Side-chain swaps in a minibinder against RlmH

The target is ribosomal RNA large subunit methyltransferase H (RlmH) from Beijerinckia indica subsp. indica.

Target sequence: MRLQLIGIGRTKAGAERELTARYLERAGQAGRAIGFPSVELREIEESRARRGDERKAQEGKAIRALLQPASLIVAFDEHGRSIDSEGFADCLGQARDSGKAMMHFLIGGADGLEPALTESAAFVFAFGKMTWPHQLVRIMAAEQIYRAMTILGHHPYHRA

Starting binder: MSSYERLLAEIYRFMAKFEGGEEARREVEEAADNELDALTLAIDGLIDLRQESDRREERRRSQ

In silico complex, binder last:
């Protein structure tokens, strides 16, 4: 099953881009042997619309253009269920075993995701009760994908 | 301030919001060989602190 992280906002060269890339590269290397042949990042430019709801709608339209048939959608949203690394890994493993071609992981910009996307997602996760800057959410999502690969592959990275 | 220093300071600020955050920061500072290594260790520590906080809350609800 292919994994695709879709993030709103293009990351400039710097620490955020390098750290995200490091986790996604590790995830790709760890996942190949266990049924996850690729992990990629797709970046969508933030909308320049003046209204927050209009920005989210424009960004949501761009996200939907990337969504594949026979895919599973995971949204990261502050109102979602707090992510548990073992439960998250089980989610990825079950989707792979059910024959899903791709899992999309959606991260909104500063205004969050269009509500229609979170409402239609198979899973909506948060990183605890805290509100996070969207740049940190992208890094944490990449780390959790890598961690899920290590759990499914029985590597000693994850500490229960 | 570099992007690495700015990001690391932001991660440390969030770590400080959790029980054990000061100790986790010291462990990062002692173990890290460079800024990117420090960022990786800090993100690891932050995720662990958040998950432990969730487990503590779950235990309180089950009492």
């Amino acid at each position: 099953m292919r994994l695709q992280l879709i993030g709103i906002g293009r990351t400039k060269a710097g620490a955020e881009r390098e750290l995200t890339a490091r986790y996604l590269e590790r995830a790709g290397q760890a996942g190949r042997a266990i049924g996850f042949p690729s992990v990629e990042l797709r970046e969508i430019e933030e909308s320049r619309a003046r209204r927050g709801d209009e920005r989210k709608a424009q960004e949501g339209k761009a996200i939907r253009a990337l969504l594949q048939p026979a895919s599973l959608i995971v949204a990261f949203d502050e109102h979602g269920r707090s992510i548990d690394s073992e439960g998250f890994a089980d989610c990825l493993g079950q989707a792979r075993d059910s024959g899903k071609a791709m899992m999309h992981f959606l991260i909104g910009g500063a205004d969050g995701l269009e509500p229609a996307l979170t409402e239609s997602a198979a899973f909506v996760f948060a990183f605890g009760k805290m509100t996070w800057p969207h740049q940190l959410v992208r890094i944490m999502a990449a780390e959790q994908i890598y961690r899920a690969m290590t759990i499914l592959g029985h590597h000693p990275y994850h500490r229960a | 301030m570099s992007s690495y220093e700015r990001l690391l300071a932001e991660i440390y600020r969030f770590m400080a919001k959790f029980e054990g955050g000061e100790e986790a920061r010291r462990e990062v500072e002692e173990a890290a060989d460079n800024e990117l290594d420090a960022l990786t260790l800090a993100i690891d520590g932050l995720i662990d602190l958040r998950q432990e906080s969730d487990r503590r809350e779950e235990r309180r609800r089950s009492q």

All structures and binding effects described here were computed, and none was measured.

Trial 1. The starting binder, the first incumbent, received L39M and R50K. In its third helix, Leu39 had rested against target Leu19, while Arg50 hydrogen-bonded to Ser82 and the Ile83 backbone and lay along Phe127. Predicted affinity fell. Met39 met Ala15 instead, and Lys50 kept only Phe127. Neighbouring hydrogen bonds also disappeared, and either swap could have been responsible.

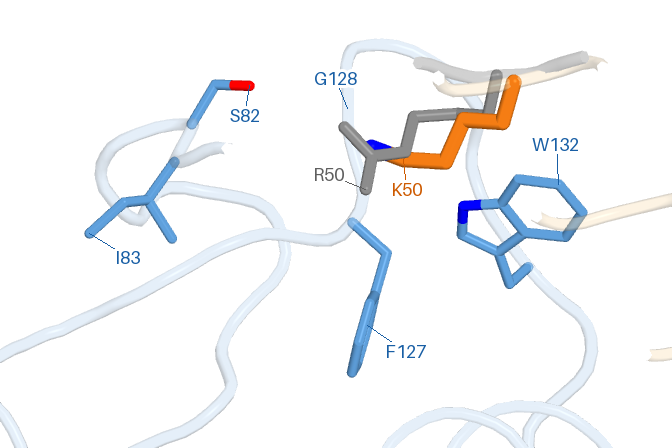
R50K is shown with the old side chain in gray, the new one in orange, and target Ser82, Ile83, Phe127, Gly128 and Trp132 in blue. Only one of the repeated predictions is pictured each time, with dashes for its possible hydrogen bonds; only those that persist from model to model count as bonds in the text.

Trial 2. F14A was paired with L36E. Phe14, in the binder's first helix, had covered target Met130, Trp132, Pro133 and Leu136, and Leu36 had leaned on Glu18 and Arg22. Predicted affinity fell sharply, and the binder could not be placed reliably. Removing a ring from so hydrophobic a patch was a plausible cause, though Glu36 may have contributed.

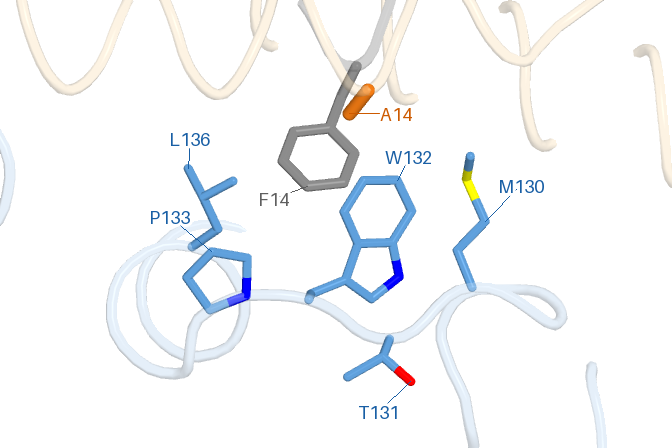
F14A is shown with target Met130, Trp132, Pro133 and Leu136.

Trial 3. L7K and E57W changed opposite ends of the binder. Leu7 had nestled among target Ala15, Glu16 and Ile139, and Glu57 had formed a salt bridge with Lys129. A steep fall in predicted affinity followed, with no dependable model of the complex. Placing a charge against Ile139 and removing the salt bridge could both have been costly.

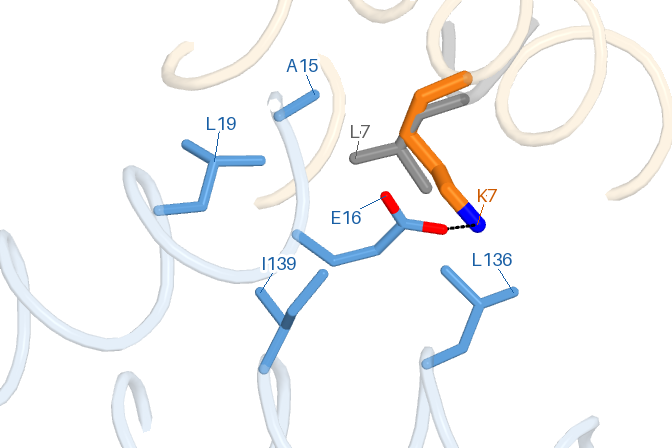
L7K is shown among target Ala15, Glu16, Leu136 and Ile139.

Trial 4. T40Q lengthened a polar binder residue that had hydrogen-bonded to target Arg22 and, through its backbone, to Tyr23, whose ring it also touched. Predicted affinity fell. Gln40 preserved those interactions, but binder Glu10, Arg50 and Gln51 lost contacts elsewhere. The local chemistry did not explain the result.

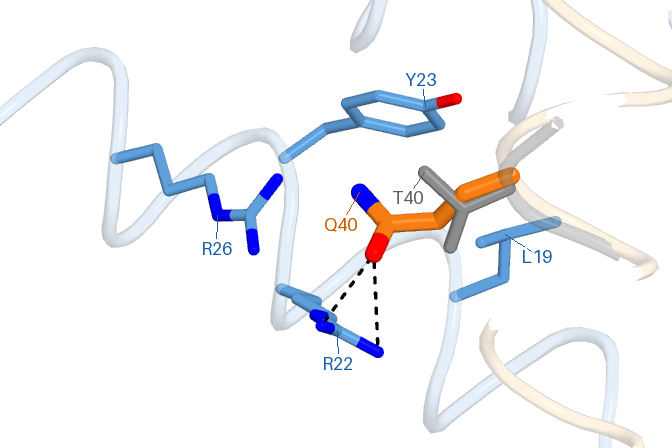
T40Q is shown beside target Leu19, Arg22, Tyr23 and Arg26.

Trial 5. L39V and D54A shortened two binder side chains, one touching target Leu19 and the other hydrogen-bonded to Ser82. The pair lowered predicted affinity. Val39 still reached Leu19, but Ala54 had no lasting partner, and binder Thr40 and Asp44 each lost a hydrogen bond. Weaker polar anchoring of the third helix may have been the reason.

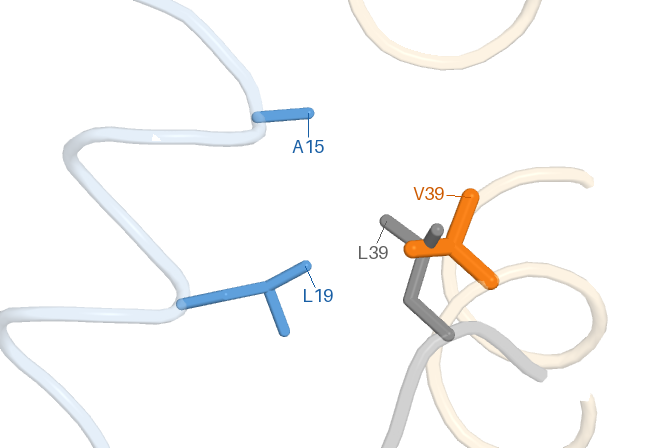
L39V is shown with target Ala15 and Leu19.

Trial 6. F14Y added a hydroxyl to the binder ring beside target Trp132 and Pro133, while I47R replaced an isoleucine resting on Met140. Predicted affinity fell a long way. The binder shifted, and Tyr14 no longer reached Pro133. Arg47 left Met140 and formed a salt bridge with Glu143, but also approached the like charge of Arg147. Both swaps brought polarity to hydrophobic contacts, which probably suited them poorly.

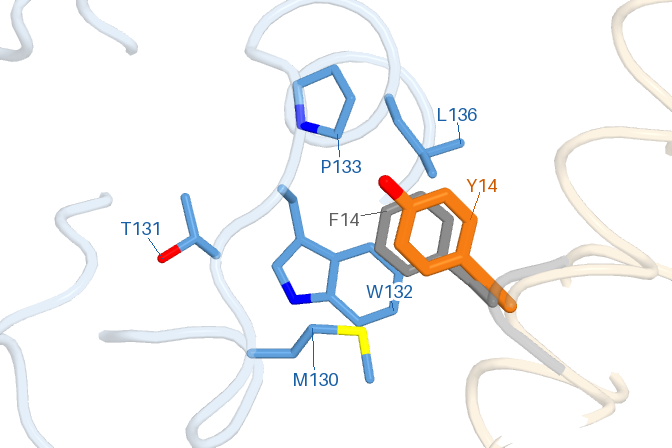
F14Y is shown with target Met130, Trp132, Pro133 and Leu136.

Trial 7. F18L was combined with L36E. Phe18, in a binder loop, had touched target Met130, and Leu36 had lain against Glu18 and Arg22. The fall in predicted affinity was large. Leu18 retained Met130, while Glu36 paired with Arg22 but sat close to negatively charged Glu18. Repulsion there may have offset the salt bridge, although the smaller loop residue could also have mattered.

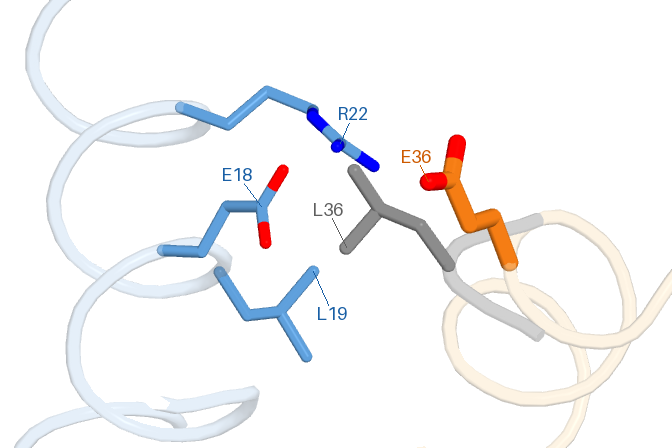
L36E is shown beside target Glu18, Leu19 and Arg22.

Trial 8. L7Y and D37T came next. Binder Leu7 had fitted against target Ala15, Glu16 and Ile139, whereas Asp37 had only grazed Arg22. Predicted affinity fell steeply, and the binder's position became uncertain. Since Asp37 made so little contact, crowding by the bulky tyrosine seemed the likelier cause.

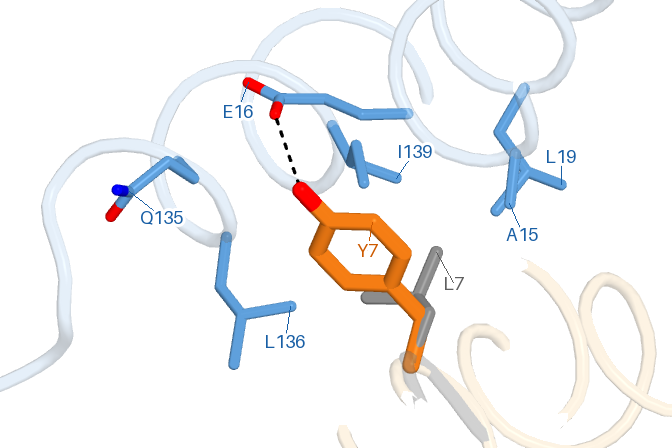
L7Y is shown among target Ala15, Glu16, Gln135, Leu136 and Ile139.

Trial 9. Y4T and F14L replaced two rings in the binder's first helix. Tyr4 had touched target Ala15 and hydrogen-bonded to Glu18, and Phe14 had spanned the patch around Trp132. Together they caused a large fall in predicted affinity, leaving no credible arrangement of the complex. The smaller side chains probably covered too little surface to hold this helix in place.

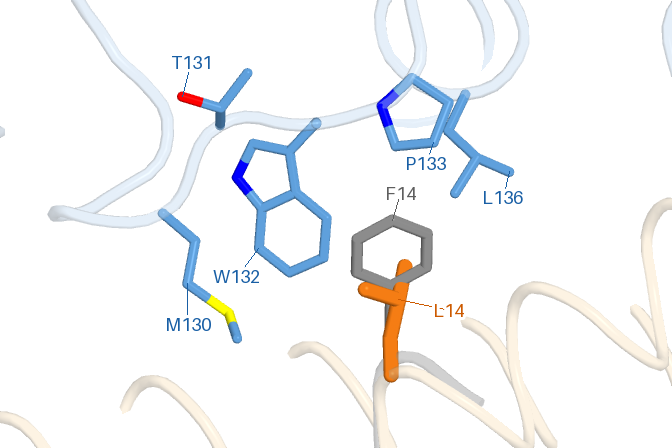
F14L is shown with target Met130, Trp132, Pro133 and Leu136.

Trial 10. T40Q returned alongside I43M. Binder Thr40 had engaged target Arg22 and Tyr23, and Ile43 had sat against Tyr23, Ile139 and Glu143. Predicted affinity rose, and this variant became the incumbent. Gln40 added contact with Leu19 and a hydrogen bond to Arg26, Met43 reached Met140, and binder Asp37 gained a salt bridge with Arg22. Meanwhile, binder Arg50 let go of Ser82 and Ile83. Because T40Q alone had lowered predicted affinity, methionine made the difference in this pairing, perhaps by fitting the hydrophobic surface more flexibly than branched isoleucine.

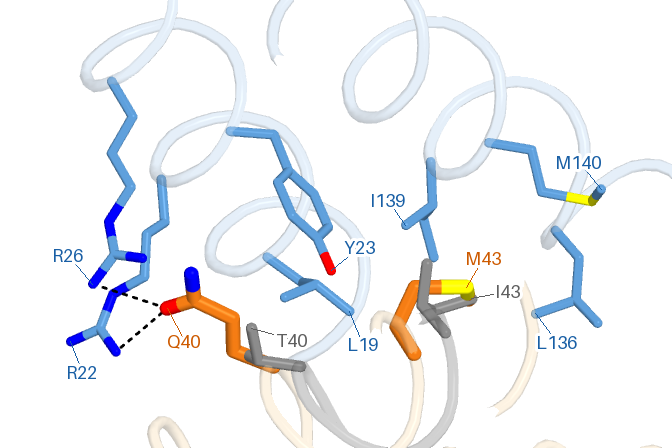
T40Q and I43M are shown with target Arg22, Tyr23, Arg26, Ile139 and Met140.

Trial 11. D37G removed the binder side chain that now paired with target Arg22. Predicted affinity fell below the incumbent's. Gly37 scarcely reached Arg22, and binder Gln40 lost touch with Leu19. The missing salt bridge and glycine's tendency to loosen helices were both plausible causes.

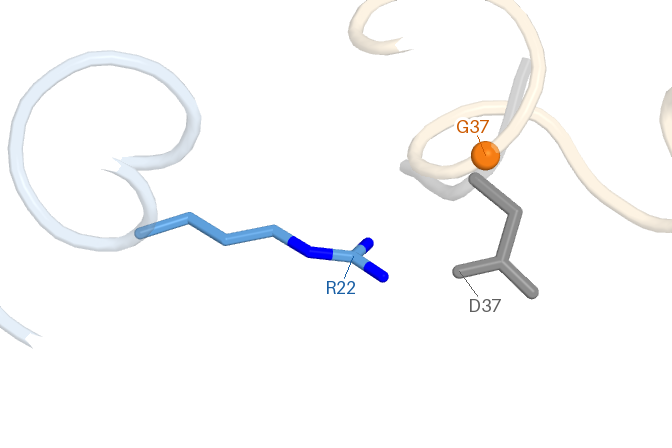
D37G is shown beside target Arg22.

Trial 12. R55S shortened a residue late in the binder's third helix that had hydrogen-bonded to the backbone of target Arg159 and touched Ala160. This swap lowered predicted affinity. Ser55 made no persistent contact, probably because it was too short to reach the target's C-terminal tail.

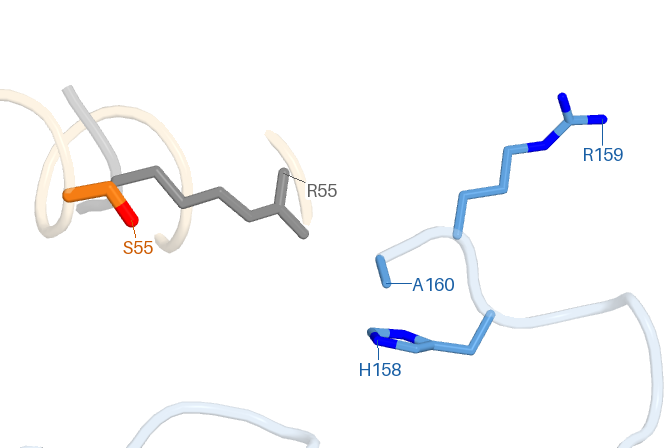
R55S is shown with target His158, Arg159 and Ala160.

Trial 13. L46N was tried with E57A. Binder Leu46 had pressed against target Trp132, while Glu57 only brushed Lys129 in this incumbent. Predicted affinity fell heavily, and no trustworthy binding position emerged. With Glu57 so lightly engaged, putting a polar amide against the tryptophan was the more likely problem.

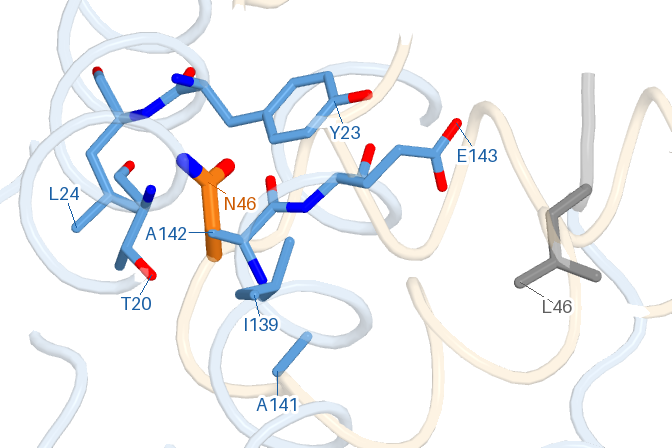
L46N is overlaid on the incumbent's pose, with target Thr20, Tyr23, Leu24, Ile139 and Glu143 drawn.

Trial 14. F18L was joined by D37S. Binder Phe18 by now touched both target Met130 and Trp132, and Asp37 held its salt bridge with Arg22. The result was a large fall in predicted affinity, without a reliable pose. Both variants containing Leu18 had now fared badly, suggesting that the ring mattered, but serine also removed the charge facing Arg22.

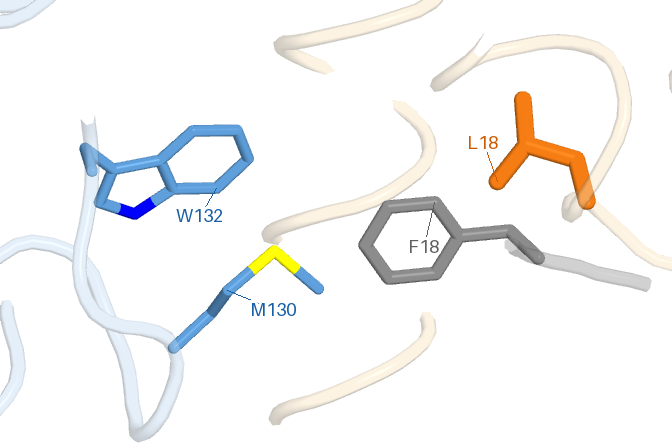
F18L is overlaid on the incumbent's pose beside target Met130 and Trp132.

Trial 15. R50S trimmed a binder arginine whose remaining contact was target Phe127. Predicted affinity rose, and the swap was carried forward. Ser50 touched Trp132 instead. Having lost its hydrogen bonds in trial 10, the arginine may have been paying to keep a charge beside an aromatic surface for little return.

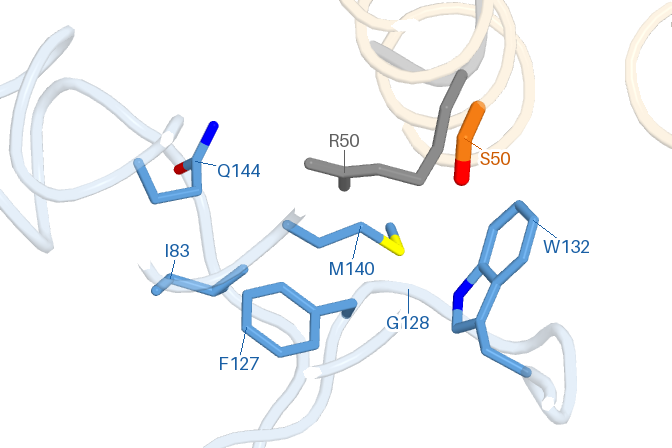
R50S is shown among target Ile83, Phe127, Trp132, Met140 and Gln144.

Trial 16. L7F and L46M exchanged two binder leucines for other hydrophobic residues. Leu7 had met target Ala15, Glu16 and Ile139, and Leu46 had met Trp132. Predicted affinity fell. Phe7 added Leu136 and Met46 kept Trp132, but binder Leu39 lost Leu19 as Met43 gained it. The contacts gave no clear explanation, though a ring at position 7 may again have been too bulky.

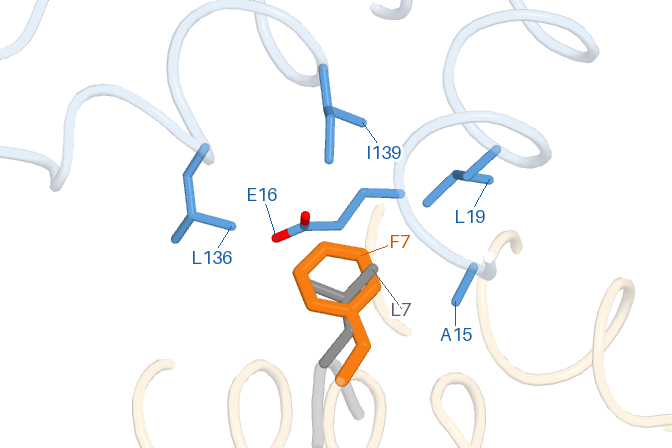
L7F is shown among target Ala15, Glu16, Leu136 and Ile139.

Trial 17. D44P was paired with S50L. Binder Asp44 had hydrogen-bonded to target Tyr23 and Tyr157 while lying near the like charge of Glu143, and Ser50 had touched Trp132. Predicted affinity rose, and both swaps entered the incumbent. Pro44 rested against Glu143 and Tyr157, its backbone accepting a hydrogen bond from Arg147, while Leu50 spanned Phe127 and Trp132. Relief of repulsion and better hydrophobic coverage may have outweighed proline's usual cost in a helix and the loss of binder Asp37's salt bridge. The two swaps' contributions were not separated.

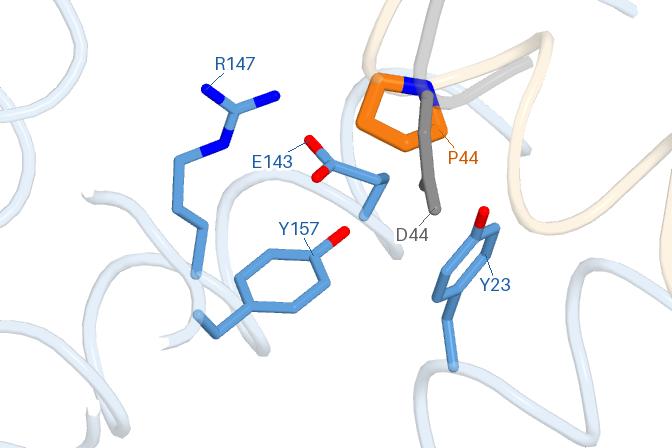
D44P is shown with target Tyr23, Glu143, Arg147 and Tyr157.

That variant was the best overall. It carried T40Q, I43M, D44P and R50L, had a confidently modelled interface, and stood far above the start in predicted affinity.

Final binder: MSSYERLLAEIYRFMAKFEGGEEARREVEEAADNELDALQLAMPGLIDLLQESDRREERRRSQ

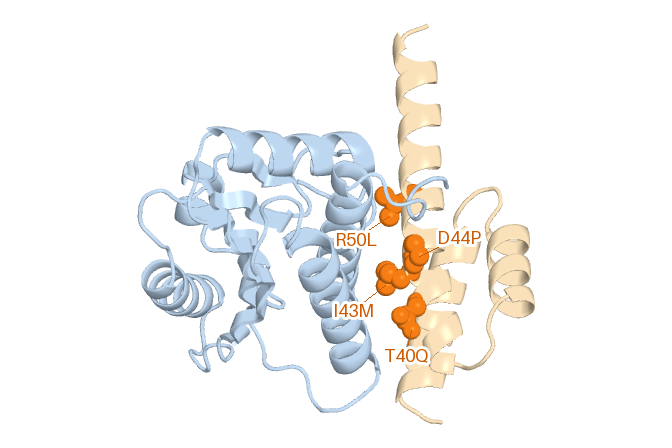
The whole final complex is shown with the target in pale blue, the binder in pale orange, and side chains that differ from the start as orange spheres.

For this target, the predictions favored a hydrophobic core contributed by the binder's first and third helices. Binder Phe14 and Phe18 covered the region around target Met130 and Trp132, with Leu46 and Leu50 also meeting the tryptophan. Leucines suited binder positions 7, 36 and 39, facing the target helix that carries Ala15, Leu19 and Arg22. Flexible Met43 and hydrophobic Ile47 suited the surface around target Ile139 and Met140. Much of this evidence came from paired swaps, so individual preferences remained tentative.

Around that core, the predictions favored polar partners: binder Tyr4 for target Glu18, Asp48 for Arg147, Gln51 for Ser85, Asp54 for Ser82 and Glu57 for Lys129. Gln40, which reached target Arg26, was favored only in the company of Met43. Keeping binder Asp37 and Arg55 was preferred to shortening them, although neither held a steady contact in the final model. The predictions argued against shrinking the binder's aromatic anchors, putting a ring at position 7, introducing charged or amide groups into the core, and placing acids beside target Glu18 or Glu143.